# Designing a minibinder against an Aeromonas DeoR/GlpR regulator

Our target was a DeoR/GlpR family DNA-binding transcription regulator from Aeromonas, possibly just one domain of it.

Target sequence: MALINPGDIIMLDASSTCWYLAEALPDISMTVITNSFRNVLSLAVKKNIKTIAIGGEYSEKYAAFVGTIASGNISQYRVDTLFFSCAAYSKGSGVWENNEINASTKKVMLASARQKVLLADTRKENRSGIVRICQFNDVDVILTEKDENNIRQLSRYKK

Starting sequence of the 88-residue minibinder: MSESMSLEELLEELKSHNRIKNLMIKVGNQILKSMKERAGSGDDDEYEEAVDRFERRFQRIKKRPDQEEEEMEERVEREKRRRRRRRR

The predicted pose of the binder on its target:
Amino acid sequence: MALINPGDIIMLDASSTCWYLAEALPDISMTVITNSFRNVLSLAVKKNIKTIAIGGEYSEKYAAFVGTIASGNISQYRVDTLFFSCAAYSKGSGVWENNEINASTKKVMLASARQKVLLADTRKENRSGIVRICQFNDVDVILTEKDENNIRQLSRYKK
Amino acid sequence: MSESMSLEELLEELKSHNRIKNLMIKVGNQILKSMKERAGSGDDDEYEEAVDRFERRFQRIKKRPDQEEEEMEERVEREKRRRRRRRR
Repeated sequence: MALINPGDIIMLDASSTCWYLAEALPDISMTVITNSFRNVLSLAVKKNIKTIAIGGEYSEKYAAFVGTIASGNISQYRVDTLFFSCAAYSKGSGVWENNEINASTKKVMLASARQKVLLADTRKENRSGIVRICQFNDVDVILTEKDENNIRQLSRYKK
Repeated sequence: MSESMSLEELLEELKSHNRIKNLMIKVGNQILKSMKERAGSGDDDEYEEAVDRFERRFQRIKKRPDQEEEEMEERVEREKRRRRRRRR
């Protein structure tokens, strides 16, 4: 089961992890929607990728466009796959952020996506934060730097 | 950003960077695998060429430290030298 197919509509959050993904994406036919200025710059040089920048109030702290306008624009889209990160996650308690601004934006992104791919290193495992953005079982694929987590999540992804 | 990070803090920052890089290597491997499987089932020379370009670029990324990693390693070495001088 592929994470990215030609013609897909993908959304990337503004995390450093998703910025590395934006840098690494193959230059094949796809649409990428993001509220990150860095992601837009990385994607705009790729000839076969249509980049949609979500505007709003720029936050230097989060290197991203945020606020009611940004969230409203995000909600207008239905995407095939969201790639996102988190501040913490736990199988028993859910997926978490540490502030309401990031949580609010990410909840709208999650609602816009058919498939939800969490990119999170294992230091975030078995922790929680201030705001739950979704249940752990709402995540379709989790990718970490450890092989055992990849194997478990990849079997779910093969559809 | 604090200018007086300890050696332990610098090492932890480098370790965190490497975890993200390793995660992205796994993501890239999955993307490459699925692109190769799709290319093998089709007659699309342009797509096969895109697969080859992605593979070559991705292999380079896997093998080389990036500029941020090099800067972090330089800061670690500078702090190690400071600790040795302070012992004297």

The site took in the target's N-terminal loop, the helix carrying Y20, the strand around L119 and the C-terminal stretch from L143 onward. Every structure and binding effect here was computed rather than measured, and may be mistaken. Each candidate was built from the current lead, the best design up to that point, and compared with it.

## 1. E55K and D66S

Together, E55K and D66S appeared highly detrimental to predicted binding. In the binder's second helix, E55 had no lasting target contact and D66 only grazed the target's Y20. The candidate could not be placed reliably on the target. Both substitutions removed negative charge, but those sparse contacts did not explain the loss.

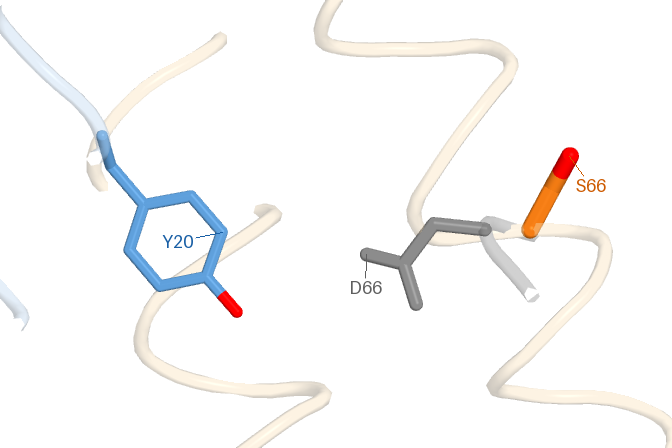
D66S near the target's Y20, laid onto the earlier pose, with the old side chain gray, the new one orange and target residues blue. The close-ups each come from a single predicted structure, whose polar contacts are dashed; the text follows the consensus of the predictions, so the two can differ.

## 2. R38Y

R38Y seemed to hurt predicted binding. In the first helix, the binder's R38 had rested against the target's P6, and with tyrosine the pose became uncertain. A rigid ring may have suited that spot less well than a long, flexible arginine.

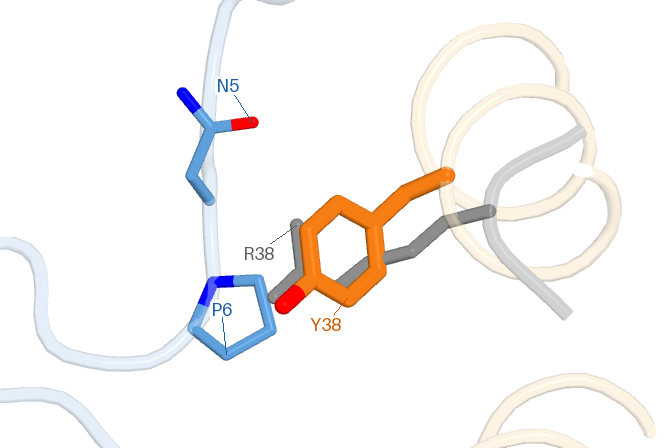
R38Y with the target's N5 and P6.

## 3. R57W

R57W was expected to weaken the complex greatly. From the second helix, the binder's R57 had hydrogen-bonded to the target's backbone at E23, A24 and L25, despite the like charge of the target's K46 nearby. Tryptophan gave no dependable pose, probably because it could not reproduce arginine's fan of hydrogen-bond donors.

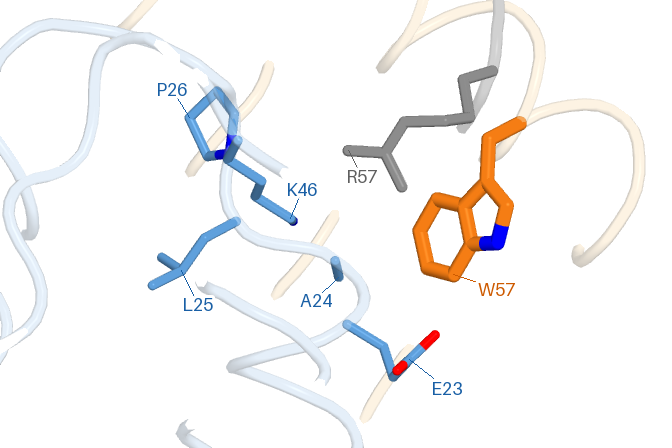
R57W with the target's E23, A24, L25, P26 and K46.

## 4. Y47F

Once Y47F was introduced, the design became a much weaker binder in the model. The binder's Y47, in the second helix, had lain against the target's P6 and I28. Phenylalanine lacked only the hydroxyl, yet the placement became unreliable. No hydrogen bond to the target had been seen there, so the reason stayed unclear.

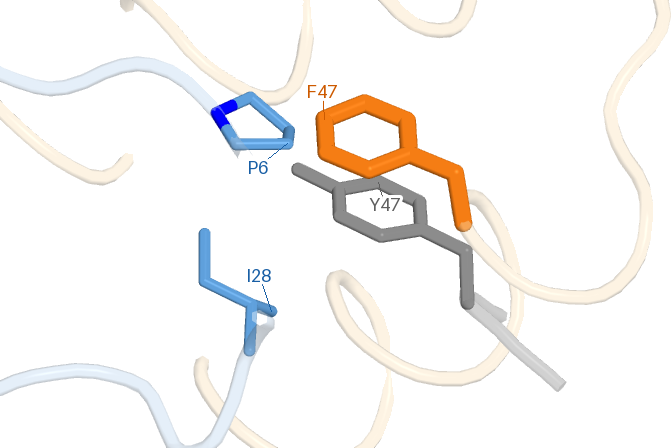
Y47F with the target's P6 and I28.

## 5. K26Q and V27L

Against K26Q with V27L, the current lead remained by far the better predicted binder. In the first helix, K26 had formed a salt bridge with the target's D147 and hydrogen bonds to its backbone at E145 and K146. The binder's V27 had brushed the target's L3, L21, L119 and L143. No convincing pose emerged. Lost charge or added bulk could each have been responsible.

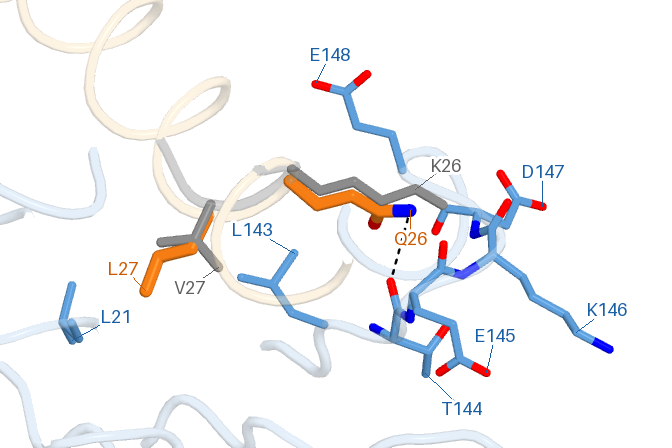
K26Q and V27L with target residues including L21, L143, E145, K146 and D147.

## 6. S16N and N18M

S16N with N18M appeared beneficial to predicted binding. Neither first-helix position had held a persistent contact. Now the binder's N16 leaned on the target's R123 and M18 lightly touched its Q153, while the binder's I31 picked up the target's L3. Longer side chains may have extended the interface, though neither could be credited alone. This became the current lead.

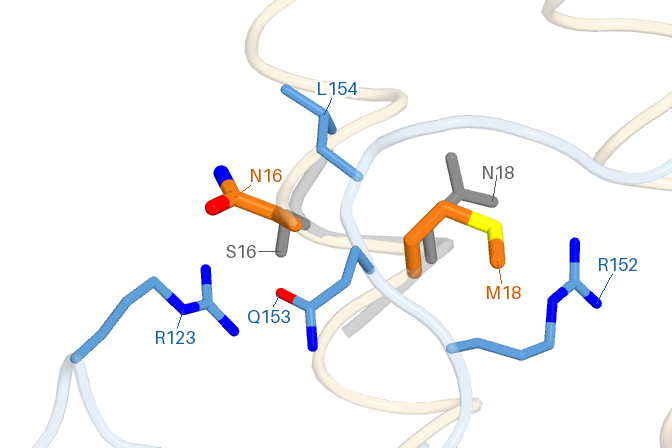
S16N and N18M with the target's R123, R152, Q153 and L154.

## 7. N22A

N22A seemed to help predicted binding and was carried forward. Alanine kept asparagine's contact with the target's E145. Elsewhere, the binder's E68 gained a hydrogen bond to the target's Y20, and its F54 lost the target's L25. Alanine favors helices, so it may have steadied the first helix while allowing a close approach.

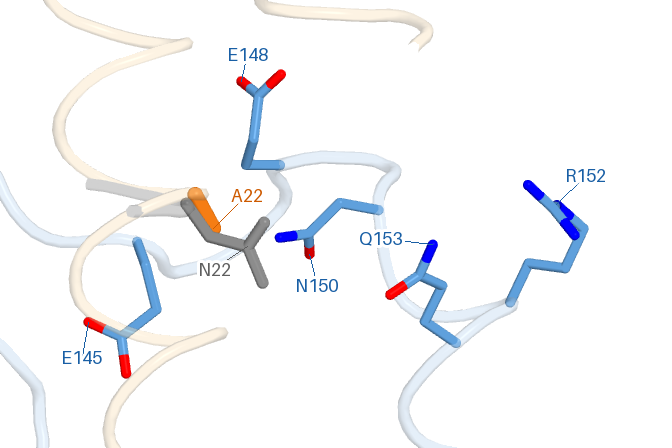
N22A with target residues including E145, E148 and N150.

## 8. I31V

I31V was expected to weaken the complex severely. The binder's I31, in the first helix, had nestled against the target's I4 and P26. Valine, one carbon shorter, yielded no trustworthy pose, suggesting that this hydrophobic patch needed isoleucine's full reach.

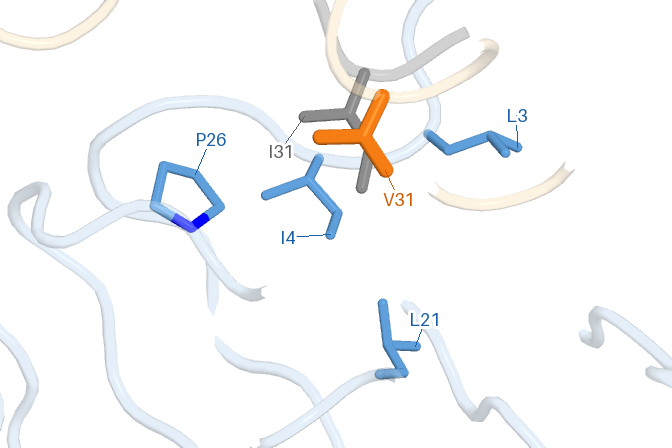
I31V with the target's L3, I4, L21 and P26.

## 9. E69S

With E69S in place, the design became a weaker binder in the model. Neither side chain at this second-helix position engaged the target consistently, and the binder's F54 even regained the target's L25. The contacts offered no explanation, although serine is generally a poorer helix former than glutamate.

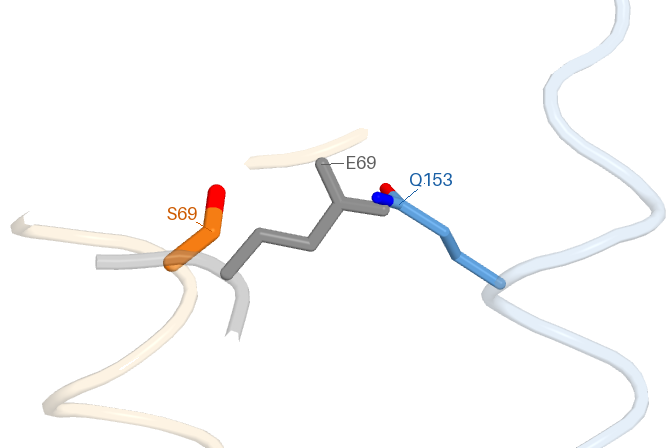
E69S with the target's Q153.

## 10. R19Y and I20N

R19Y with I20N was predicted to outperform the current lead, and replaced it. In the first helix, R19 had made a salt bridge with the target's E145 but sat near its positive R123. Tyrosine lay against both, and against the target's D121. The binder's I20 had touched the target's Y20; asparagine kept that contact and hydrogen-bonded to the target's S16 and T17.

Nearby contacts shifted too, with the binder's L23 trading the target's L119 for T17 and D121. Relieved repulsion and new hydrogen bonds were both plausible causes, and the pair did not separate them.

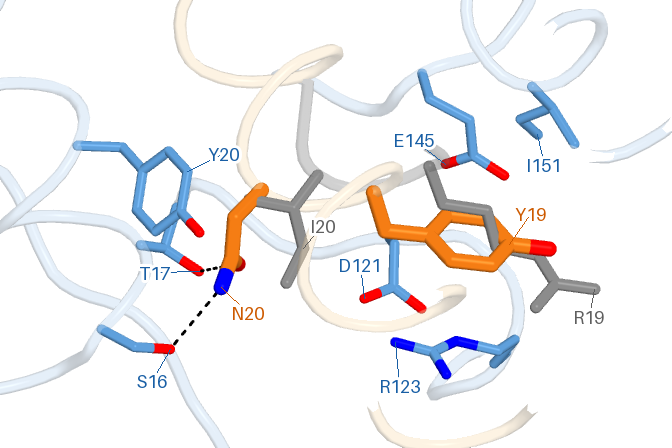
R19Y and I20N with target residues including S16, T17, Y20, D121, R123 and E145.

## 11. K26R and I31P

K26R with I31P appeared strongly detrimental to predicted binding. The binder's K26 had been hydrogen-bonding to the target's backbone at T144 and K146, and I31 had covered the target's I4 and P26. The candidate found no reliable placement. Proline probably disrupted the first helix, but the arginine was never tested alone.

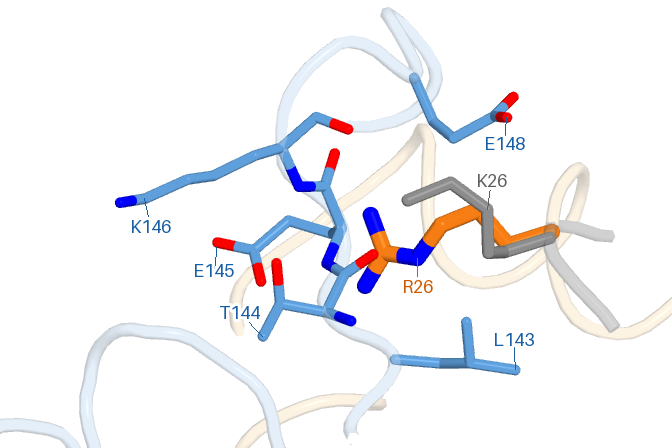
K26R, laid onto the earlier pose, with the target's L143, T144, E145, K146 and E148.

## 12. L7Y

L7Y seemed to help predicted binding, giving a new current lead. Near the start of the first helix, leucine had made no regular target contact. Tyrosine hydrogen-bonded to the backbone of the target's Y157, so its length and hydroxyl probably added a hold on the C-terminal end.

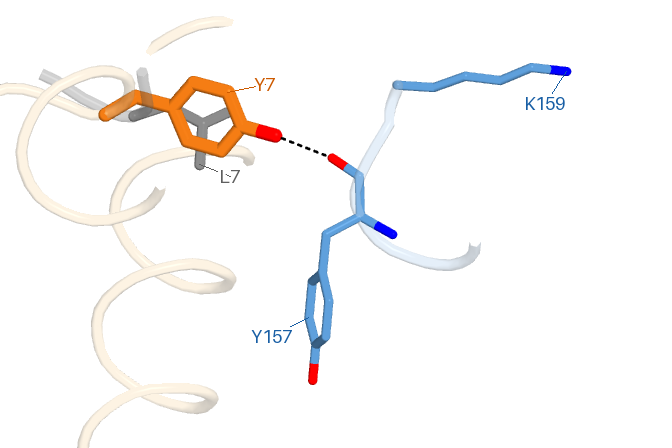
L7Y with the target's Y157 and K159.

## 13. K15E

K15E was expected to leave the complex about as strong as before, and was not kept. This first-helix position still touched the target's L154, and glutamate added a salt bridge with its K158. However, the binder's E12 lost its bridge to the target's R123, and the target's R156 switched from the binder's E73 to E77. Gains and losses may have cancelled.

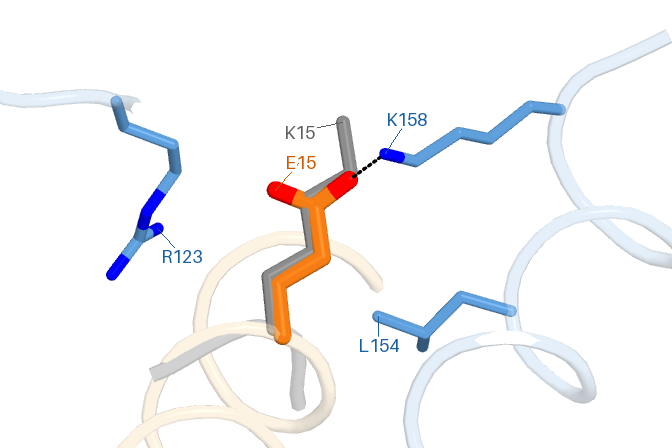
K15E with the target's R123, L154 and K158.

## 14. L11F and R53A

Once L11F and R53A were introduced, the design became a far weaker predicted binder. The binder's L11, in the first helix, had sat against the target's Y157, while R53, in the second, had no settled target contact. The pose became doubtful. Phenylalanine may have crowded the interface, or R53 may have supported the binder's fold.

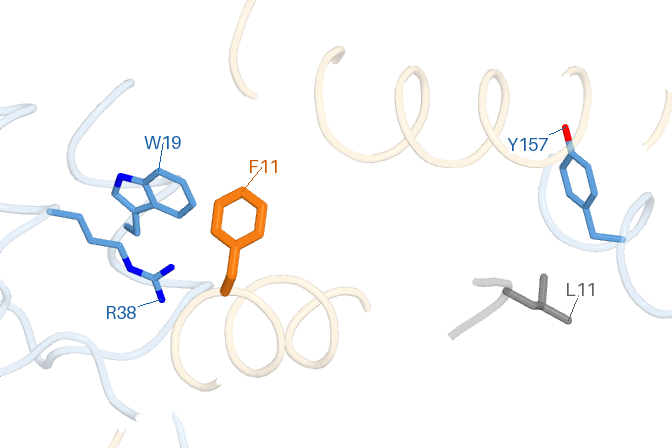
L11F, laid onto the earlier pose, with the target's W19, R38 and Y157.

## 15. Y19M

Y19M roughly matched the current lead in predicted binding and was not adopted. Methionine kept tyrosine's contacts with the target's D121, R123, E145 and I151, losing L154. The binder's Y7 gained a backbone hydrogen bond to the target's K158, and its L23 regained the target's L119. Apparently a sizeable uncharged side chain sufficed, aromatic or not.

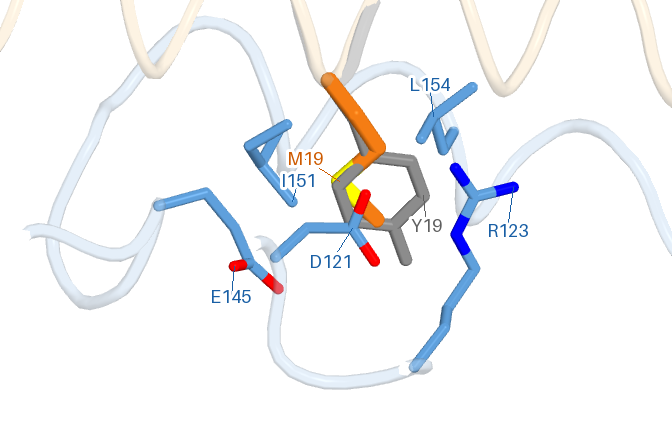
Y19M with the target's D121, R123, E145, I151 and L154.

## What this target wanted

The best design was candidate 12, carrying L7Y, S16N, N18M, R19Y, I20N and N22A. It was predicted to bind far better than the start, with a confidently modelled interface.

Final sequence: MSESMSYEELLEELKNHMYNKALMIKVGNQILKSMKERAGSGDDDEYEEAVDRFERRFQRIKKRPDQEEEEMEERVEREKRRRRRRRR

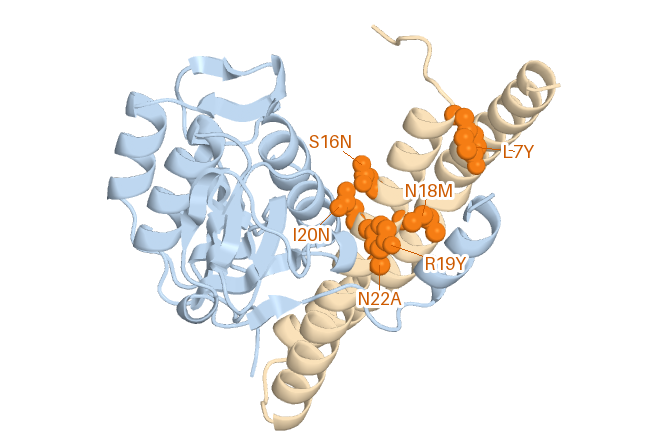
The final complex, with the target pale blue, the binder pale orange and side chains that differ from the start as orange spheres.

The predictions favored a first helix that carried most of the interface. Its hydrophobic residues included L11 against the target's Y157, L23 against A120 and T144, and a full-length I31 against I4 and P26. Alanine suited binder position 22, and tyrosine or methionine suited position 19.

They also favored polar side chains meeting the target's backbone: the binder's Y7 at Y157, K26 at T144 and K146, and R57 at E23 and L25. The binder's N16 and N20 hydrogen-bonded to the target's R123 and S16/T17 respectively, though each had arrived with a second substitution.

The predictions argued against shortening the binder's I31, putting aromatic rings in place of R38 or R57, removing Y47's hydroxyl and, probably, placing proline in the first helix. Even the binder's E69, with no lasting target contact, was better kept than changed to serine.